User: How does a nanobody grip a site where lysines, with their greasy stems and charged tips, mingle with hydrophobic side chains? The target is signal peptidase I from the DPANN group.

Target: MNKIISGNINNDIKNNPKKNGWFMGHFMNDNSPFKNSDFEIKWGNHKKGIIKPILGLNKTAKTMSILISGKVLIKFTEEKEVILSKQGDYVFWGAGIYHGSEALTDAVTLTIRWPSIPNDQELFKK

Starting nanobody: QVQLQESGGGLVQPGGSLRLSCAASGDIFRYLNMGWYRQAPGHQRELVAVKTINDDTFYTESVKGRFTISRDNARKMVYLQMNSLKPEDTAVYYCNAWDDDIPPGDASEGDYWGQGTQVTVSS

The two are predicted to dock like this:
């Protein structure tokens, strides 16, 4: 039945805003072709000046964030930072790495985490 | 941790207005997406409105043009202005917050709910 599917991720986000850009992974409906445990993917729309402080880590999953447009600062502990400023720029980090971000312009990112594991995030406890 | 408390519900005549408030606690409030849900007796809880950390808004079709969601990060408040109220809007309204990096349906650590406030629209 669903051998070929096309669409637009921003329309999908608009129609289900609670998912907030997560469009593939374990959390998709059972009948969705995008449901899987191998990886999860987020389409991230970021307005200039939005900050996600260093609050959490993934216990098991690895992460790659890829810049689609704009400019984003990815922040890690010990004042380590990576600027994604050109389409295709990326940063990878492994399990157990606290991270945050700041949108330096309006920006779009594609973030992949693997494997896709329920309840894999742990918040930083002070 | 974030704790949410709704207020501003009550009894109102059809065509009237109410403003719901949601007071939040915790240092991470401004980094969370916010929403309002409602549940009428015998029905499932349904999404009413969303205000994301990017300041984007979404409304369920039945309230579009009548309800407005807003947030005040400095005061840690979320509001739902409800105009032109109808008997069909009668429900318990819940404030909801969730972490942008936690996928939907995952652990409650990033998915917070208030206790609810009753809105009744009747003659």
């Amino acid at each position: 039945m669903n051998k070929i599917i096309s669409g637009n991720i921003n329309n999908d986000i608009k129609n289900n805003p609670k998912k907030n850009g997560w469009f593939m992974g374990h959390f998709m409906n059972d009948n969705s072709p995008f449901k899987n445990s191998d990886f999860e993917i987020k389409w991230g729309n970021h307005k200039k000046g939005i900050i996600k402080p260093i609050l959490g880590l993934n216990k098991t999953a690895k992460t790659m964030s890829i810049l689609i447009s704009g400019k984003v600062l990815i922040k890690f502990t010990e004042e380590k930072e990576v600027i994604l400023s050109k389409q295709g720029d990326y940063v990878f980090w492994g399990a157990g790495i606290y991270h945050g971000s700041e949108a330096l312009t309006d920006a779009v990112t594609l973030t992949i985490r693997w494997p896709s594991i329920p309840n894999d995030q742990e918040l930083f406890k002070k | 941790q974030v704790q949410l408390q709704e207020s501003g519900g009550g009894l109102v005549q059809p065509g009237g207005s109410l403003r719901l408030s949601c007071a939040a606690s915790g240092d991470i409030f401004r980094y969370l997406n916010m929403g309002w849900y409602r549940q009428a007796p015998g029905h499932q809880r349904e999404l009413v409105a969303v205000k994301t950390i990017n300041d984007d808004t979404f409304y369920t079709e039945s309230v579009k043009g009548r309800f407005t969601i807003s947030r005040d990060n400095a005061r840690k408040m979320v509001y739902l202005q409800m105009n032109s109220l109808k008997p069909e809007d009668t429900a318990v309204y819940y404030c909801n917050a969730w972490d942008d990096d936690i996928p939907p349906g995952d652990a409650s650590e990033g998915d917070y709910w208030g206790q609810g406030t009753q809105v009744t629209v009747s003659s």

Expert: It has to match both charge and shape. Every structure and outcome here is a model's prediction, not a measurement. Numbering runs sequentially along each chain, and each round's binder mutations are compared with the best design so far.

User: Is the effect of I28R, in CDR1, on affinity positive, negative, or null?

Expert: Null, as predicted. Arginine rests against target L55 as isoleucine does, perhaps using its hydrocarbon stem. Isoleucine stays.

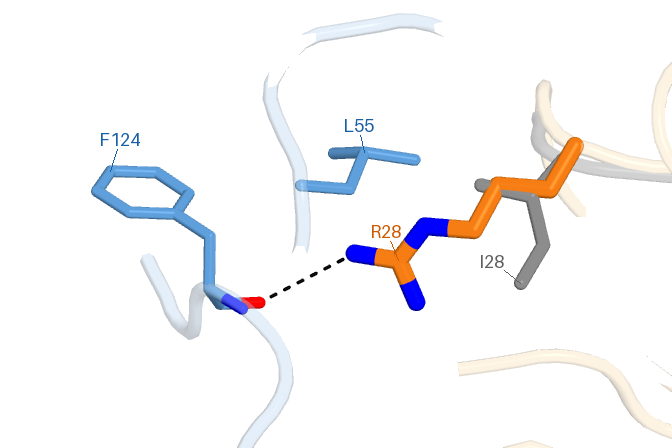
I28R near target L55 and F124, with the old side chain gray, the new one orange and target residues blue. Here and below, any dashes link polar atoms that lie close in one sampled model; the text goes by what most predictions agree on, which may be fewer bonds.

User: Should I prioritize I28R with D100E, in CDR3?

Expert: No particular reason; predicted binding is about unchanged. R28 again touches target L55. Glutamate keeps the salt bridge to target K42 and adds one to K52, but loses the hydrogen bond to N20. Either acid seems acceptable, and neither mutation is kept.

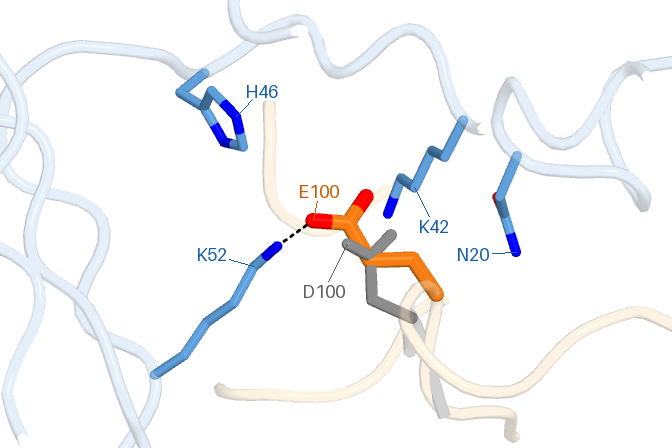
D100E beside target N20, K42 and K52.

User: Suppose CDR3 carried E109V and Y112R. Would this be a poorer binder?

Expert: Yes, a poorer one in the model. Valine still meets target L123, while arginine loses tyrosine's faint touch there. Binder N96 and W98 also lose contacts with target K18, which may matter, though neither mutation can be blamed alone.

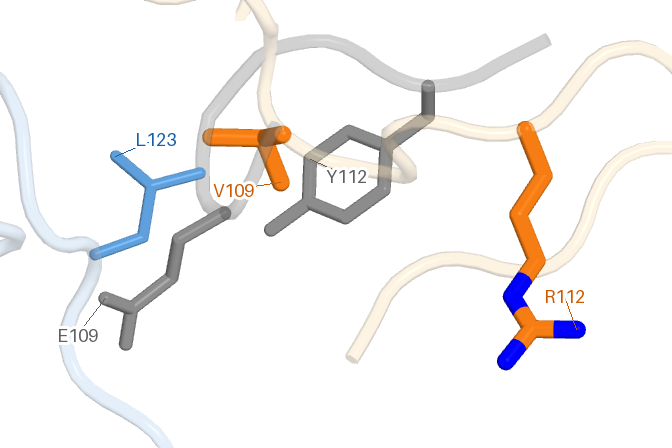
E109V and Y112R near target L123, with the old binder laid onto the new pose.

User: Before I put P103V on the order sheet, does it hurt binding?

Expert: No, it's predicted to be essentially neutral. This CDR3 proline lies against target F27, and valine reaches W22 too. Binder D106 loses its hydrogen bond to target H26, possibly offsetting that. Proline stays.

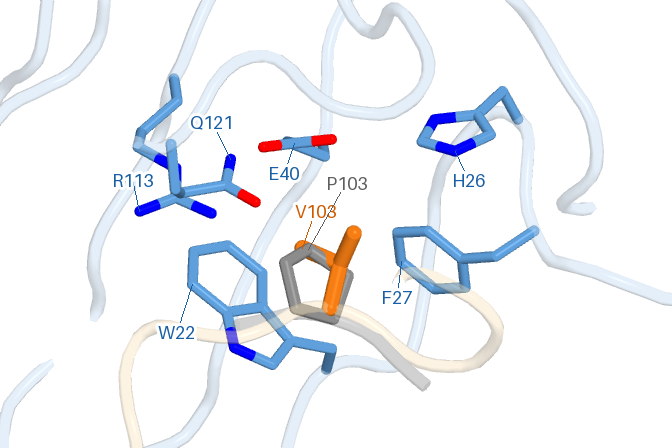
P103V beside target W22 and F27.

User: Does D55Q, in CDR2, with D100A do anything to binding?

Expert: Yes, it weakens predicted binding. Glutamine gives up a marginal contact with target K47. Alanine keeps the backbone hydrogen bonds but cannot bond to target N20 or pair with K42 through its side chain. That lost acid is the likelier cause, though it isn't isolated.

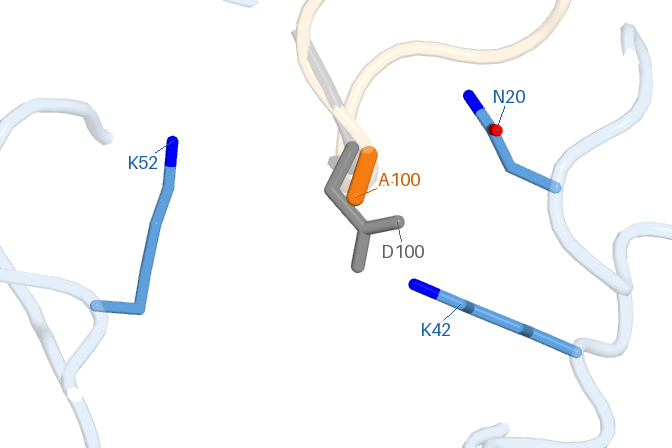
D100A beside target N20, K42 and K52.

User: Is binding better after I28V and D101P, or not?

Expert: Not. It's predicted to be far worse, and the model cannot place the binder reliably. I28 normally touches target L55, while D101 in CDR3 pairs with target K52 and bonds to R113 through its backbone. Proline lacks both the charge and the backbone NH, making it my suspect, but there are no trustworthy new contacts to check.

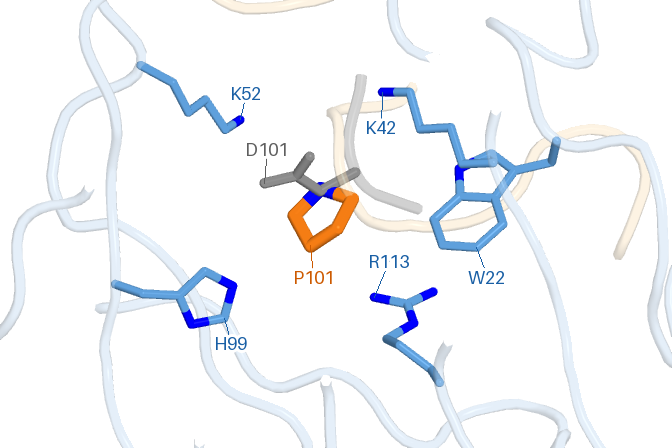
D101P among target W22, K42, K52 and R113.

User: Is the effect of Y31F, in CDR1, plus I102V, in CDR3, positive, negative, or null?

Expert: The prediction is null. Phenylalanine keeps tyrosine's contact with target P53 but loses I51, and valine touches target L123 instead of Q121. These trimmed side chains seem tolerated, but aren't adopted.

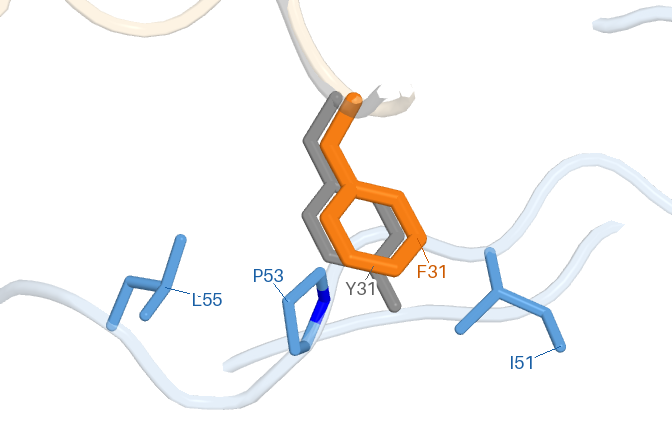
Y31F near target I51, P53 and L55.

User: Should I prioritize N33Q, in CDR1, with D106E, in CDR3?

Expert: No particular reason; expected binding is about the same. Glutamine grazes target N20, as asparagine does. Glutamate keeps contact with target P118 but loses the hydrogen bonds to H26 and N119, suggesting those are dispensable. The starting design stands.

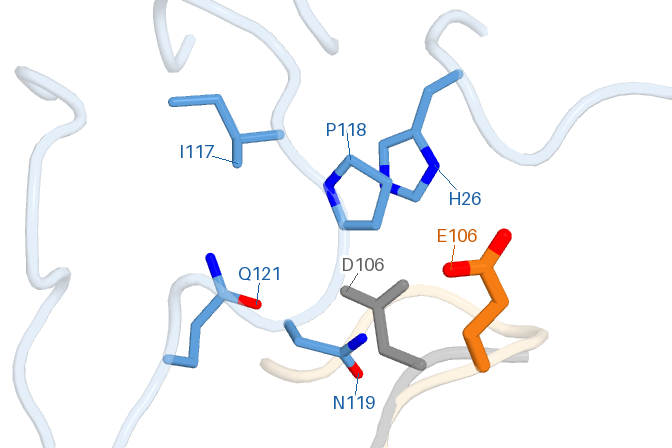
D106E near target H26, P118 and N119.

User: Suppose D99L were present in CDR3. Would binding be poorer?

Expert: No, it's predicted to be better. Aspartate hardly reaches target L123, whereas leucine settles against it. A hydrophobic partner plausibly suits that leucine better than a charge does, even though binder D100, D106 and A107 lose hydrogen bonds. This becomes the best design so far.

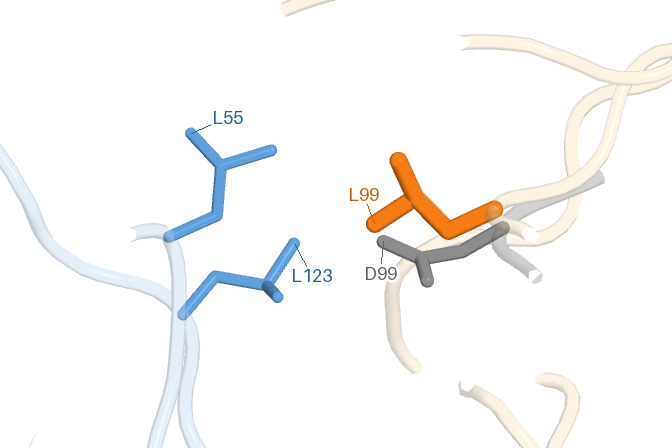
D99L near target L55 and L123.

User: Before I add D101L and E109L to that design, do they hurt?

Expert: Yes, predicted binding suffers. Here D101 forms salt bridges with target K42 and K52, and E109 with target K125. L101 touches target G56 and Q121 instead, and L109 still meets L123, but the charge pairs vanish. Nonpolar contact apparently cannot replace them, so both acids stay.

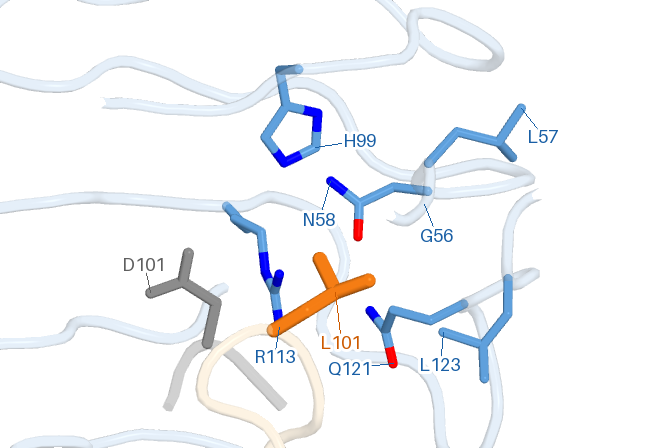
D101L near target G56, R113 and Q121.

User: Does F58W, in CDR2, with I102L do anything to binding?

Expert: Yes, it strengthens it in the model. Tryptophan keeps the contact with target P17 but loses K14. Leucine stays against target Q121 and adds a backbone hydrogen bond to N20. Binder W98 and L99 also gain bonds to N20, and framework Y37 to target K18, although D100 and D101 each lose a bond. CDR3 may be seated better. The credit can't be divided, and both mutations carry forward.

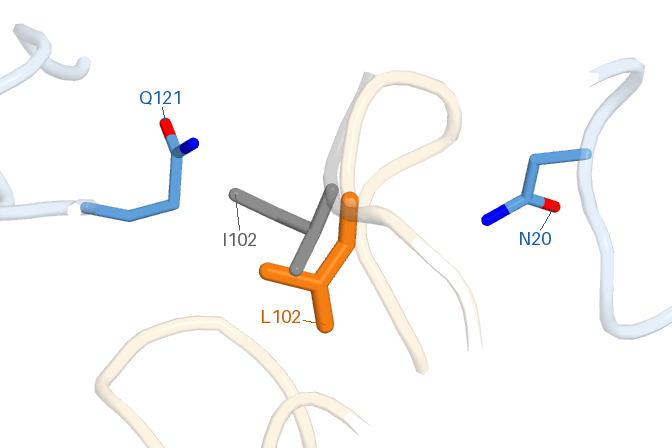
I102L beside target N20 and Q121.

User: Is binding better after M34V, in CDR1, with P103V, or not?

Expert: Better, yes, by prediction. Neither side chain at 34 steadily touches the target. V103 keeps proline's contacts with target W22 and F27 and adds a backbone hydrogen bond to Q121, while binder L102 gains one to target W22. Valine's backbone NH could explain the Q121 bond, but P103V alone is neutral in the starting design, so M34V or the intervening mutations may contribute. Both are kept.

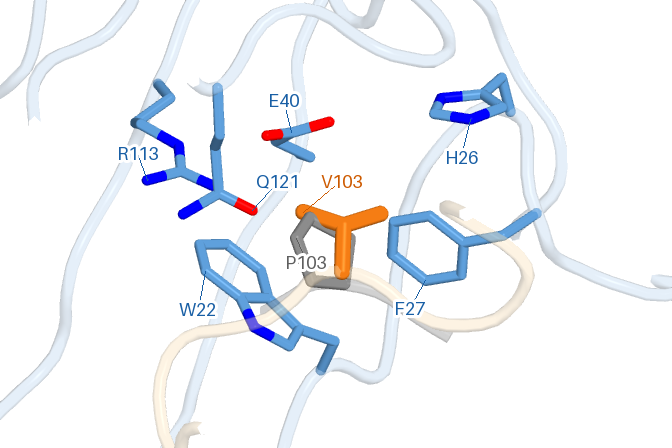
P103V near target W22, F27 and Q121.

User: Is the effect of G110D, in CDR3, positive, negative, or null?

Expert: Negative, the model says. Aspartate presses against target L123, which glycine only brushes, and binder E109 loses its contact there. Binder L47 also leaves target P17, and D101 loses its backbone bond to target W22. A charge beside leucine, or lost flexibility, may unsettle the fit. Glycine stays.

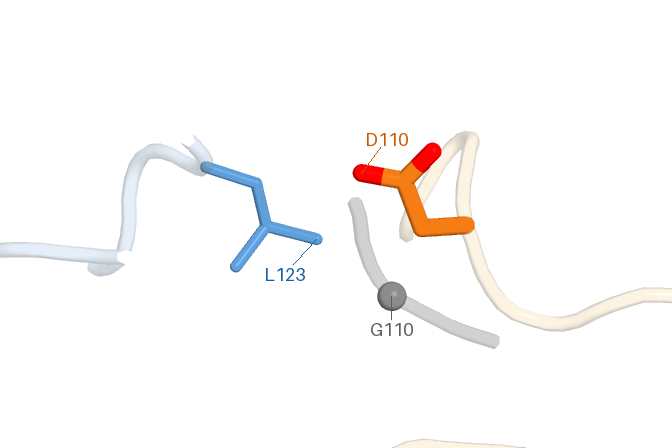
G110D beside target L123.

User: Should I prioritize D100G with S108T, both in CDR3?

Expert: No, deprioritize them; predicted binding falls. Glycine loses the salt bridges to target K42 and K52 and the backbone bond to N20. Threonine loses serine's light contacts with target N119 and Q121. As with alanine, removing the acid at 100 is the probable cost, though again it has a companion mutation.

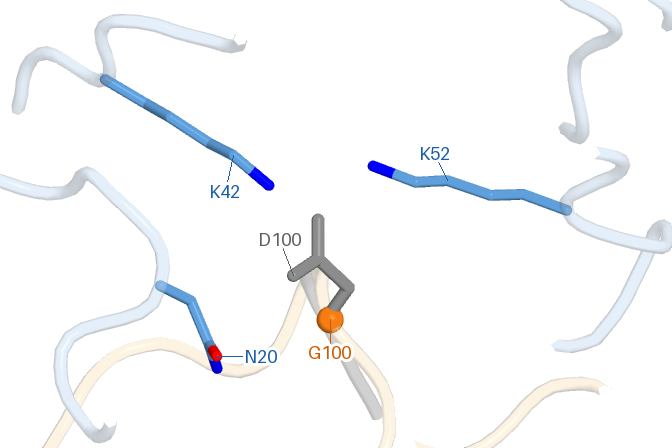
D100G near target N20, K42 and K52.

User: Suppose CDR2 carried I53K and W58F. Would this be a poorer binder?

Expert: Yes, far poorer in the prediction, with no dependable binding arrangement. Beforehand, I53 lies against target I50 and W58 against target P17. Earlier designs accommodate F58, so I suspect the lysine, which brings positive charge to a hydrophobic contact on a lysine-rich surface. That remains an inference, and neither mutation is kept.

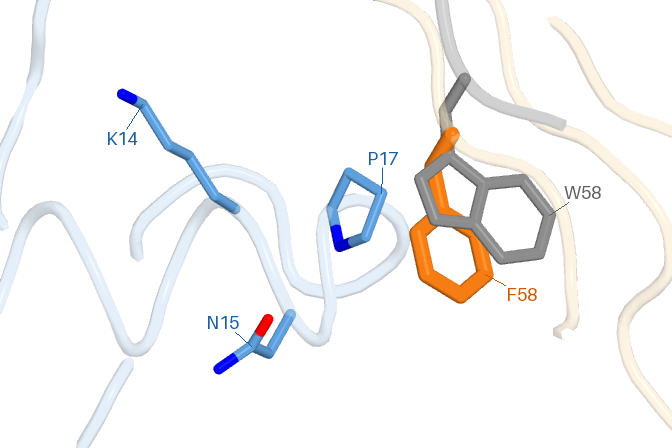
W58F near target K14, N15 and P17.

User: Which design comes out best overall?

Expert: The one carrying M34V, F58W, D99L, I102L and P103V. It is predicted to bind far better than the start, with a confidently modelled interface.

Final nanobody: QVQLQESGGGLVQPGGSLRLSCAASGDIFRYLNVGWYRQAPGHQRELVAVKTINDDTWYTESVKGRFTISRDNARKMVYLQMNSLKPEDTAVYYCNAWLDDLVPGDASEGDYWGQGTQVTVSS

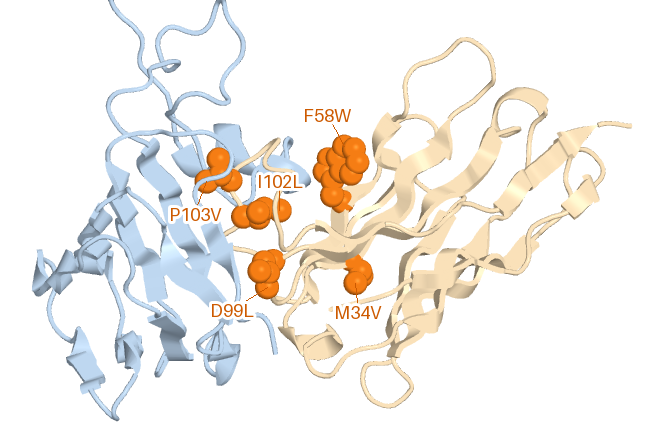
The final complex, with the target pale blue, the binder pale orange and side chains that differ from the start as orange spheres.

User: So what does this target want from a binder?

Expert: The predictions favor acids facing its lysines and nonpolar side chains facing its hydrophobic patches. CDR3 carries most of the interface. Binder D100 and D101 pair with target K42 and K52, and E109 with K125. Target K18 is held by binder Y37, N96, W98 and D111, while the binder's backbone from 99 to 102 bonds to target N20 and W22.

For hydrophobic contact, the predictions favor binder L99 against target L123, V103 and P104 against W22 and F27, I53 against I50, and an aromatic at 58 against P17. Binder positions 28, 31, 33 and 106 tolerate the substitutions tried.

The modelled results argue against aspartate at 110 and, less directly because those mutations come in pairs, against removing the acids at 100, 101 or 109, or introducing proline at 101 or lysine at 53.